The target was a DUF4878 domain-containing protein from Chitinophaga.

Target sequence (possibly a single domain): MKYLILFCFTLLVTNCDAQTSPVNVVKEYLSAIDSFDYVKAKKLLILNDNNLKSLQNIKKASDSMTPSKRAKYLSNKKVYHFKEEKVSAETAKIIATNNQGDFTVAIVFNLKKVGNKWLINDYTSDI

Starting nanobody (both chains numbered sequentially): QVQLVESGGGLVQPGGSLRLSCAASGFTSDDTTDGWFRQDPGKEREFVAALAKLSGLKAYADSVKGRFTISRDNAKNTLYLQMNNPKPEDTAVYYCARGDDFDLTSEPSEYDYWGQGTQVTVSS

A model of the two together, with the target as the first chain:
């Protein structure tokens, strides 16, 4: 009984139903980037030219890291705070912030609902 | 051989605008984090903004957020700081800096190369 409930909860968490919530899509995308999981990151994007180019550039940068830089990066996982700026039936704007004491990285994600899934349409850190 | 050269400093009125440039030469790698710092006489360098080139992610000090914009022209290998609505407290010598780190940082020690600086004076 208890293990069946746990397995059902684990299956729900691992079933990528995160794409039913725009904030969860952003969380999963940033987690995937921080873990160098570009297959997962790609699945969370609308596959337009800008998103594909940005992902290729990020992957190129991570592929050029030395093993010691990769280990340092993985040991220093970023913590983001999320704000739902606007959420409608078909579009969403999510702001992710990472406060590093003396500065903040802020990323604005714009998402669209495609079928039953939320996907990242674009993002910018110029705010 | 490697060099960072700032330009575009000068006198600006509050509410006006000024654009700083930082021309980079002699570098062979594009996997860089570029930054702007500023310094008053007798004080430590203060972080202003940074750009991680390949990710395109940017960070700003809270004191300049919404007023200053960092950007880069890859064809010219030139970093910019657009200073809108400057305040008298933005008066300082501005330095550009480059590190070979993939990630954003405000720590001056993480930047290996520095320009000579350009003076910005915001009239009161």
């Amino acid at each position: 009984m208890k293990y069946l409930i746990l397995f059902c909860f684990t299956l729900l968490v691992t079933n990528c139903d995160a794409q039913t919530s725009p904030v969860n899509v952003v969380k999963e995308y940033l987690s995937a980037i921080d873990s160098f999981d570009y297959v997962k990151a790609k699945k969370l994007l609308i596959l337009n030219d800008n998103n594909l180019k940005s992902l290729q550039n990020i992957k190129k940068a991570s592929d050029s890291m030395t093993p010691s830089k990769r280990a340092k990066y993985l040991s220093n996982k970023k913590v983001y705070h999320f704000k739902e700026e606007k959420v409608s039936a078909e579009t969403a704007k999510i702001i992710a912030t990472n406060n590093q004491g003396d500065f903040t990285v802020a990323i604005v994600f714009n998402l669209k609902k495609v079928g039953n899934k939320w996907l990242i349409n674009d993002y910018t850190s110029d705010i | 051989q490697v060099q960072l050269v700032e330009s575009g400093g000068g006198l600006v009125q509050p509410g006006g605008s000024l654009r700083l440039s930082c021309a980079a030469s002699g570098f062979t790698s594009d996997d860089t984090t570029d930054g702007w710092f500023r310094q008053d006489p007798g004080k430590e360098r203060e972080f202003v903004a940074a750009l991680a080139k390949l990710s395109g992610l940017k960070a700003y000090a809270d004191s300049v957020k919404g007023r200053f914009t960092i950007s880069r022209d890859n064809a010219k290998n030139t970093l910019y700081l657009q200073m809108n609505n400057p305040k008298p407290e933005d008066t300082a010598v501005y330095y550009c800096a480059r590190g070979d780190d993939f990630d954003l940082t405000s720590e001056p020690s993480e930047y290996d190369y520095w320009g000579q600086g350009t003076q910005v004076t915001v009239s009161s």

All structures were modelled, and whether a swap strengthened, weakened or maintained binding was decided by computation rather than measurement.

## Variant 1: positions 57, 102 and 106

Together, L57F in CDR2 and F102L and S106I in CDR3 were predicted to impair binding severely. In the parent, here the starting nanobody, Leu57 lay against target Ile107, and Phe102 against target Ala61, Met65 and Tyr73. Binder Ser106 hydrogen-bonded to target Asp102 and touched target Phe103. The swaps enlarged the first side chain, removed the ring of the second and took away the hydroxyl of the third. No reliable binding pose emerged, so the damage could not be traced to any one swap, and the parent was kept.

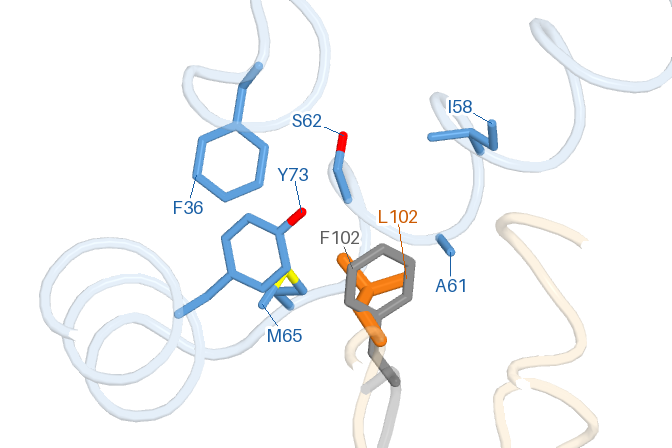
F102L is shown near target Ala61, Met65 and Tyr73, with the old side chain in gray, the new one in orange and target residues in blue. Throughout, dashed lines are the polar contacts of just the one model drawn; the text goes by what most predictions agree on, which may be fewer bonds.

## Variant 2: position 103

The single CDR3 swap D103I was predicted to leave binding essentially unchanged. Binder Asp103 had formed a salt bridge with target Lys78, whereas isoleucine settled against target Met65 and Tyr73. Elsewhere, binder Lys58 lost its packing with target Ser125. The new hydrophobic contacts may have roughly compensated for the lost ion pair. The swap was not carried forward.

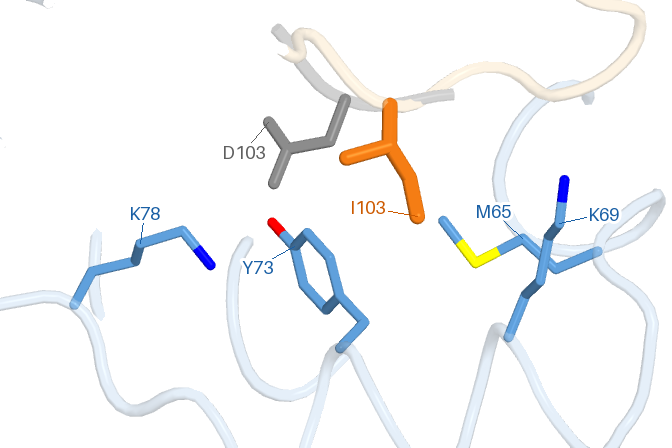
D103I is shown with target Met65, Lys69, Tyr73 and Lys78.

## Variant 3: position 103

D103E was predicted to improve binding substantially. Glutamate preserved the salt bridge that aspartate had made with target Lys78 and also rested against target Tyr73. Its extra methylene probably allowed one side chain to supply both charge pairing and packing.

Other contacts shifted along a target helix. Binder Asp31 gained a salt bridge with target Lys60, binder Leu54 met the same lysine, and binder Phe102 reached target Ser64, although binder Asp100 lost a backbone hydrogen bond to target Lys69. This variant became the parent.

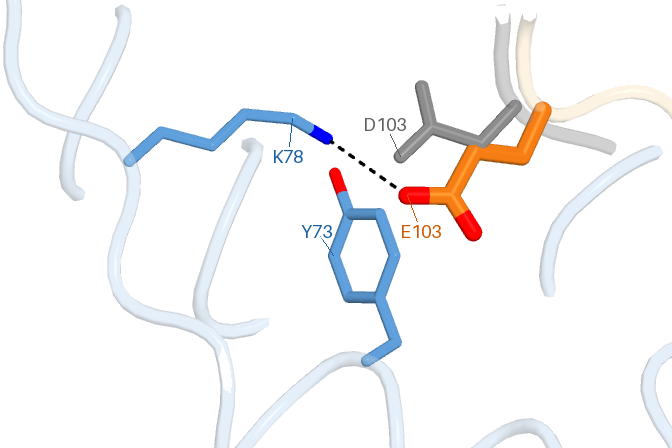
D103E is shown with target Tyr73 and Lys78.

## Variant 4: position 100

Neutralizing a CDR3 charge with D100N was predicted to impair binding. Neither the parent's aspartate nor the asparagine held a stable contact with the target, so local contacts did not explain the result. The visible losses were in the framework, where binder Tyr60 and Asp62 both gave up hydrogen bonds to target Thr104, which suggested an indirect effect on the pose. The parent was retained.

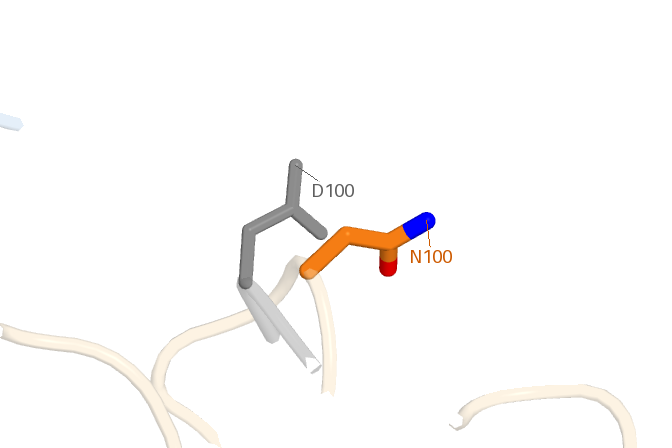
D100N is shown with the old binder overlaid on the new pose and no target residue near enough to draw.

## Variant 5: positions 56, 101 and 102

A variant combining G56T in CDR2 with D101Y and F102V in CDR3 was predicted to impair binding markedly. Binder position 56 only grazed target Ser125 with either residue. Tyr101 lost the marginal contact that aspartate had made with target Lys69, and Val102 kept none of the phenylalanine's packing against target Ala61 and Ser64. Binder Leu54 also parted from target Lys60. A weaker hold on the helix was a plausible cause, although no swap was isolated. All three were discarded.

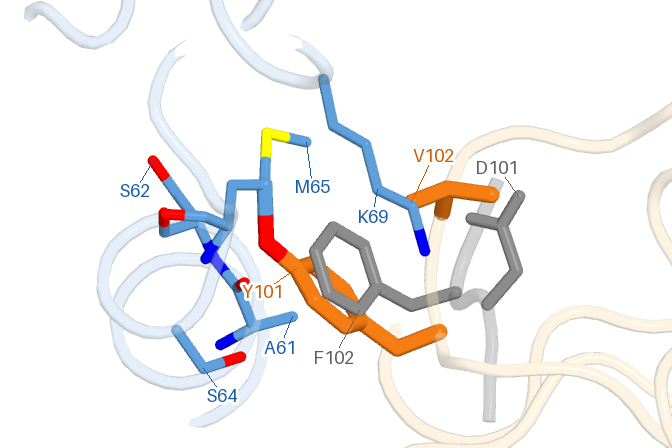
F102V and D101Y are shown with target Ala61, Ser64, Met65 and Lys69.

## Variant 6: positions 101, 102 and 106

The CDR3 swaps D101R, F102P and S106D were jointly predicted to impair binding. Arg101 lost the light touch on target Lys69, and Pro102 contacted target Met65 and Tyr73 instead of Ala61 and Ser64. Binder Asp106 stayed against target Phe103 but lacked the serine's hydrogen bond to target Asp102. Binder Asp31 and Leu54 both disengaged from target Lys60. Two swaps brought like charges toward one another, at target Lys69 and Asp102, which may have contributed. The parent stood.

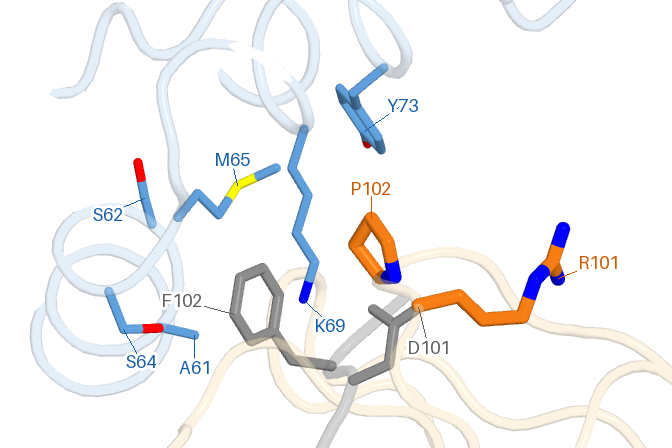
F102P and D101R are shown with target Ala61, Ser64, Met65, Lys69 and Tyr73.

## Variant 7: positions 31, 55 and 102

With D31T in CDR1, S55T in CDR2 and F102E in CDR3, predicted binding remained about the same. Binder Thr31 replaced the salt bridge to target Lys60 with packing against Lys60 and Ser64, while binder Asp30 took over the ion pair. Thr55 turned a glancing contact with target Ile58 into a closer one, and Glu102 retained target Ala61 but not Ser64. Binder Glu103 lost target Tyr73 and Lys78, and binder Lys58 stopped packing against target Asp126. Gains and losses apparently balanced, even without a ring at binder position 102. None of the swaps was kept.

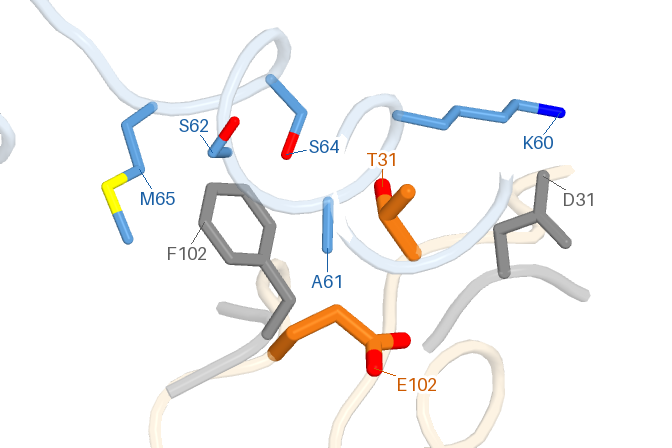
F102E and D31T are shown with target Lys60, Ala61, Ser64 and Met65.

## Variant 8: positions 31, 55 and 59

D31E in CDR1, combined with S55V and A59V in CDR2, was predicted to impair binding strongly. Locally, each swap added contact. Binder Glu31 kept the salt bridge to target Lys60 and lay against Lys60 and Ala61, Val55 closed on target Ile58, and Val59 touched target Val105 as well as Phe103. Binder Gly56 also gained a backbone hydrogen bond to target Ser125.

However, binder Leu54 lost target Lys60 and Ala61, and binder Tyr60 lost its backbone pairing with target Thr104. The added bulk may have displaced these more useful contacts. The parent was unchanged.

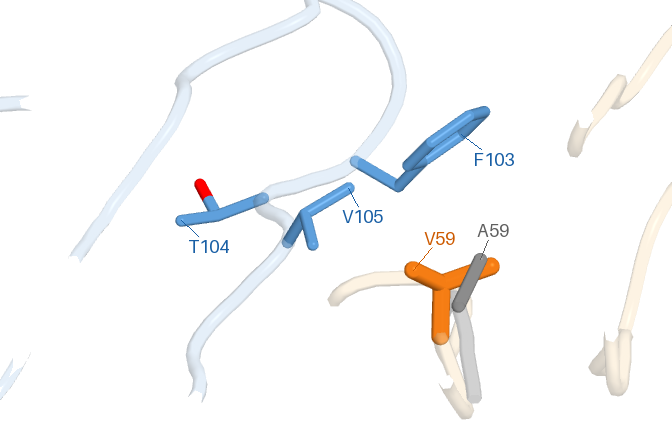
A59V is shown with target Phe103, Thr104 and Val105.

## Variant 9: positions 56, 103 and 106

Introducing G56S in CDR2 with E103G and S106R in CDR3 was predicted to impair binding greatly. Ser56 converted a faint contact with target Ser125 into a backbone hydrogen bond. Arg106 stayed against target Phe103, replaced the hydrogen bond to target Asp102 with a salt bridge, and bonded to the backbone of target Gln100. Binder Asp62 also gained contacts with target Asp102.

Gly103, lacking a side chain, lost target Tyr73 and Lys78. Those contacts had also disappeared in variant 7 without a net penalty, so extra loop flexibility or the other swaps may have mattered. The variant was dropped.

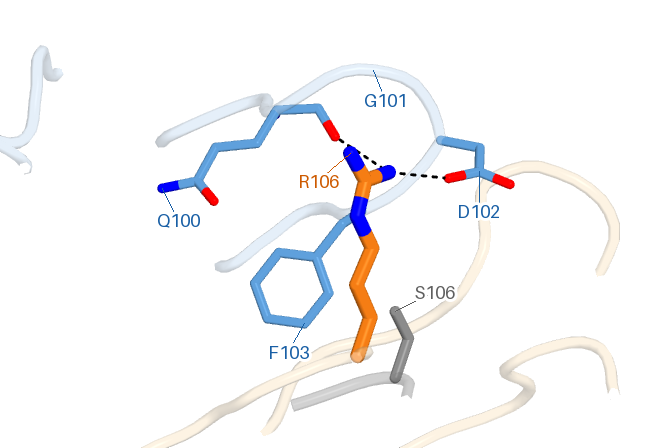
S106R is shown with target Gln100, Gly101, Asp102 and Phe103.

## Variant 10: position 56

On its own, the CDR2 swap G56D was predicted to impair binding. Aspartate, like glycine, only brushed target Ser125. Binder Tyr60 gained a hydrogen bond to target Asp126, and binder Asp100 a backbone bond to target Lys69. Against this, binder Asp31 lost its salt bridge to target Lys60, and binder Tyr60 and Asp62 lost their bonds to target Thr104. All three replacements of Gly56 had appeared in poorer variants, suggesting that CDR2 benefited from glycine's backbone freedom. Glycine was retained.

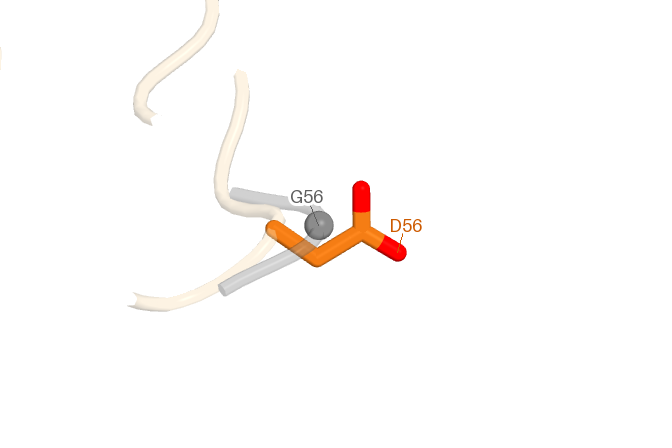
G56D is shown, with no target residue close enough to be drawn.

## Variant 11: positions 102, 107 and 111

Three CDR3 swaps, F102N, E107D and Y111W, were together predicted to improve binding. Binder Asn102 kept the contact with target Ala61 but gave up Ser64. Binder positions 107 and 111 had no persistent target contact before or after.

Binder Asp31 moved from target Lys60 to a hydrogen bond with Ser64, binder Asp30 paired with Lys60, and binder Leu104 gained contact with target Phe103. Packing was lost between binder Lys58 and target Asp126, and between binder Glu103 and target Tyr73. The smaller residue at 102 may have made room for CDR1 on the helix, but no swap could be credited individually. All three entered the new parent.

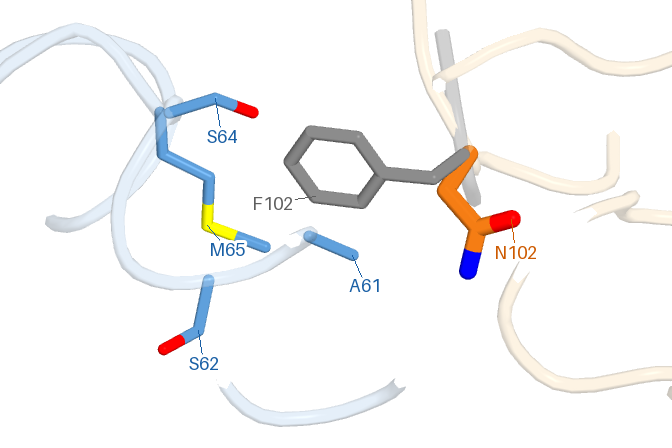
F102N is shown with target Ala61, Ser62, Ser64 and Met65.

## Variant 12: positions 31, 55 and 101

No appreciable change in binding was predicted for D31N in CDR1, S55T in CDR2 and D101S in CDR3. Binder Asn31 preserved the hydrogen bond to target Ser64, an interaction that needs no charge. The methyl group of Thr55 presumably accounted for its closer contact with target Ile58. Binder Asp101 had formed a salt bridge with target Lys69 in this parent, and serine barely reached that residue. The gain and loss may have offset each other, and the parent was kept.

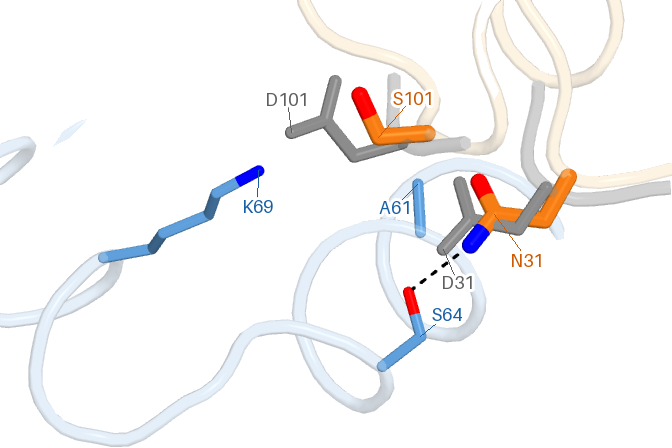
D31N and D101S are shown with target Ala61, Ser64 and Lys69.

## Variant 13: positions 31, 100 and 101

Removing three negative charges through D31N, D100N and D101S was predicted to improve binding. Binder Asn31 again held target Ser64, and binder position 100 had no lasting contact with either residue. Ser101 surrendered the salt bridge to target Lys69, but binder Glu103 formed one instead.

Fewer neighboring acids may have freed Glu103 to engage that lysine. D100N had been unfavorable alone in an earlier parent, and the other two swaps had brought no gain alongside S55T, so the benefit appeared to depend on context. This variant became the parent.

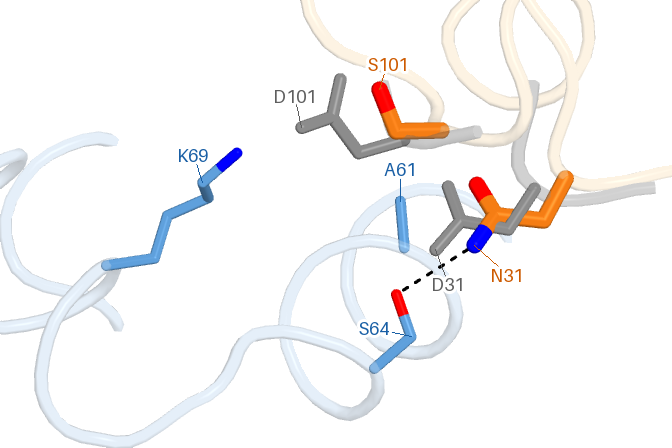
The swaps D31N and D101S are shown beside target Ala61, Ser64 and Lys69.

## Variant 14: positions 30, 31 and 58

D30Y and N31L in CDR1, with K58Q in CDR2, were predicted to impair binding sharply. In the parent, binder Asp30 paired with target Lys60 and binder Asn31 bonded to target Ser64. Binder Lys58 formed a salt bridge with target Asp126 and both touched and backbone-bonded to target Ser125. The new side chains could supply neither ion pair, and leucine could not hydrogen-bond to the serine. No dependable pose was obtained, so these losses remained an inferred explanation. The swaps were discarded.

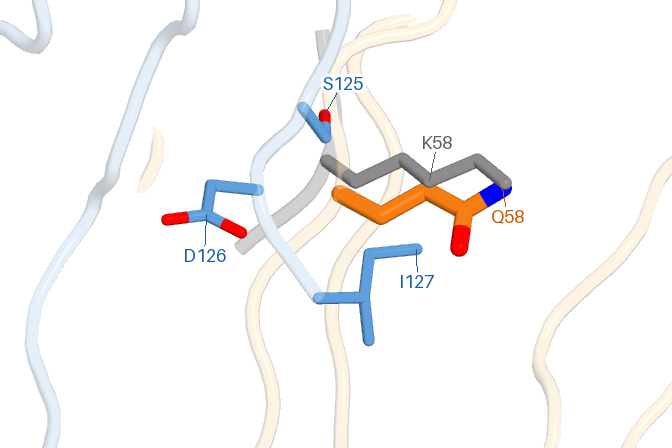
K58Q is shown with target Ser125, Asp126 and Ile127.

## Variant 15: positions 52, 100 and 101

A52N in CDR2, with N100L and S101G in CDR3, was predicted to impair binding considerably. Binder position 52 made no stable contact with either side chain. Previously unengaged, binder position 100 gained a backbone hydrogen bond to target Lys69, and position 101 grazed target Met65 and Lys69. Binder Asn31 gained target Ala61, while binder Glu103 left target Lys69 for Tyr73 and Lys78. These contacts did not account for so large a decline, which may have reflected altered loop conformations. The parent was retained.

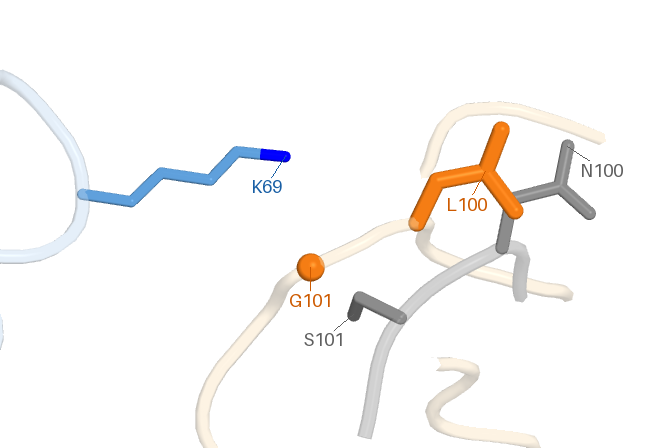
N100L and S101G are shown with target Lys69.

## Final design and target preferences

Variant 13 was the best design, carrying D31N, D100N, D101S, F102N, D103E, E107D and Y111W. It was predicted to improve binding greatly over the starting nanobody, and its interface was modelled with confidence.

Final sequence: QVQLVESGGGLVQPGGSLRLSCAASGFTSDNTTDGWFRQDPGKEREFVAALAKLSGLKAYADSVKGRFTISRDNAKNTLYLQMNNPKPEDTAVYYCARGNSNELTSDPSEWDYWGQGTQVTVSS

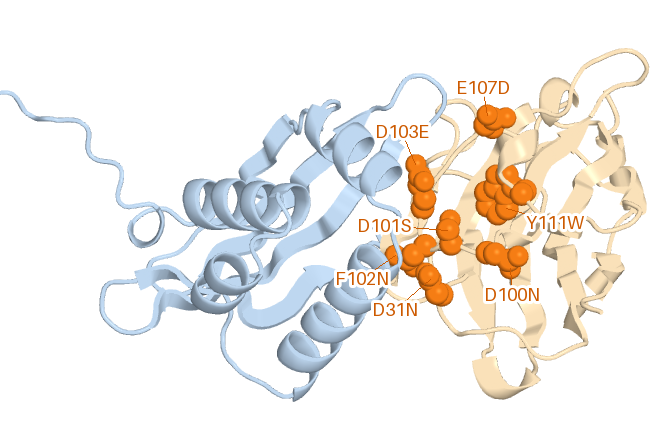
The final complex is shown with the target in pale blue, the binder in pale orange and side chains differing from the start as orange spheres.

Along the target's helical surface, the predictions favored an acid at binder position 30 for target Lys60, a hydrogen-bonding residue at 31 for target Ser64, and binder Leu54 against target Asn57, Lys60 and Ala61. Binder position 102 needed no aromatic ring, as asparagine sufficed against target Ala61. Glutamate at binder position 103 gave the clearest single-swap gain, pairing first with target Lys78 and finally with Lys69.

On the target's strands and loops, the favored design surrounded target Phe103 with binder Phe47, Ala59, Leu104 and Ser106, whose hydroxyl also bonded to target Asp102. Binder Leu57 covered target Ile107, and the positive charge of binder Lys58 met target Asp126. The backbone of binder Tyr60 paired with target Thr104, while binder Asp62 bonded to target Asn99 and Thr104.

The predictions argued against replacing binder Gly56, weakening the hydrogen bonds to target Thr104, or removing the polar CDR1 and Lys58 contacts together. Replacing binder Ser106 or enlarging Ala59 also looked unfavorable, though only in combined swaps. Extra local contacts were a poor guide when established ones were lost elsewhere.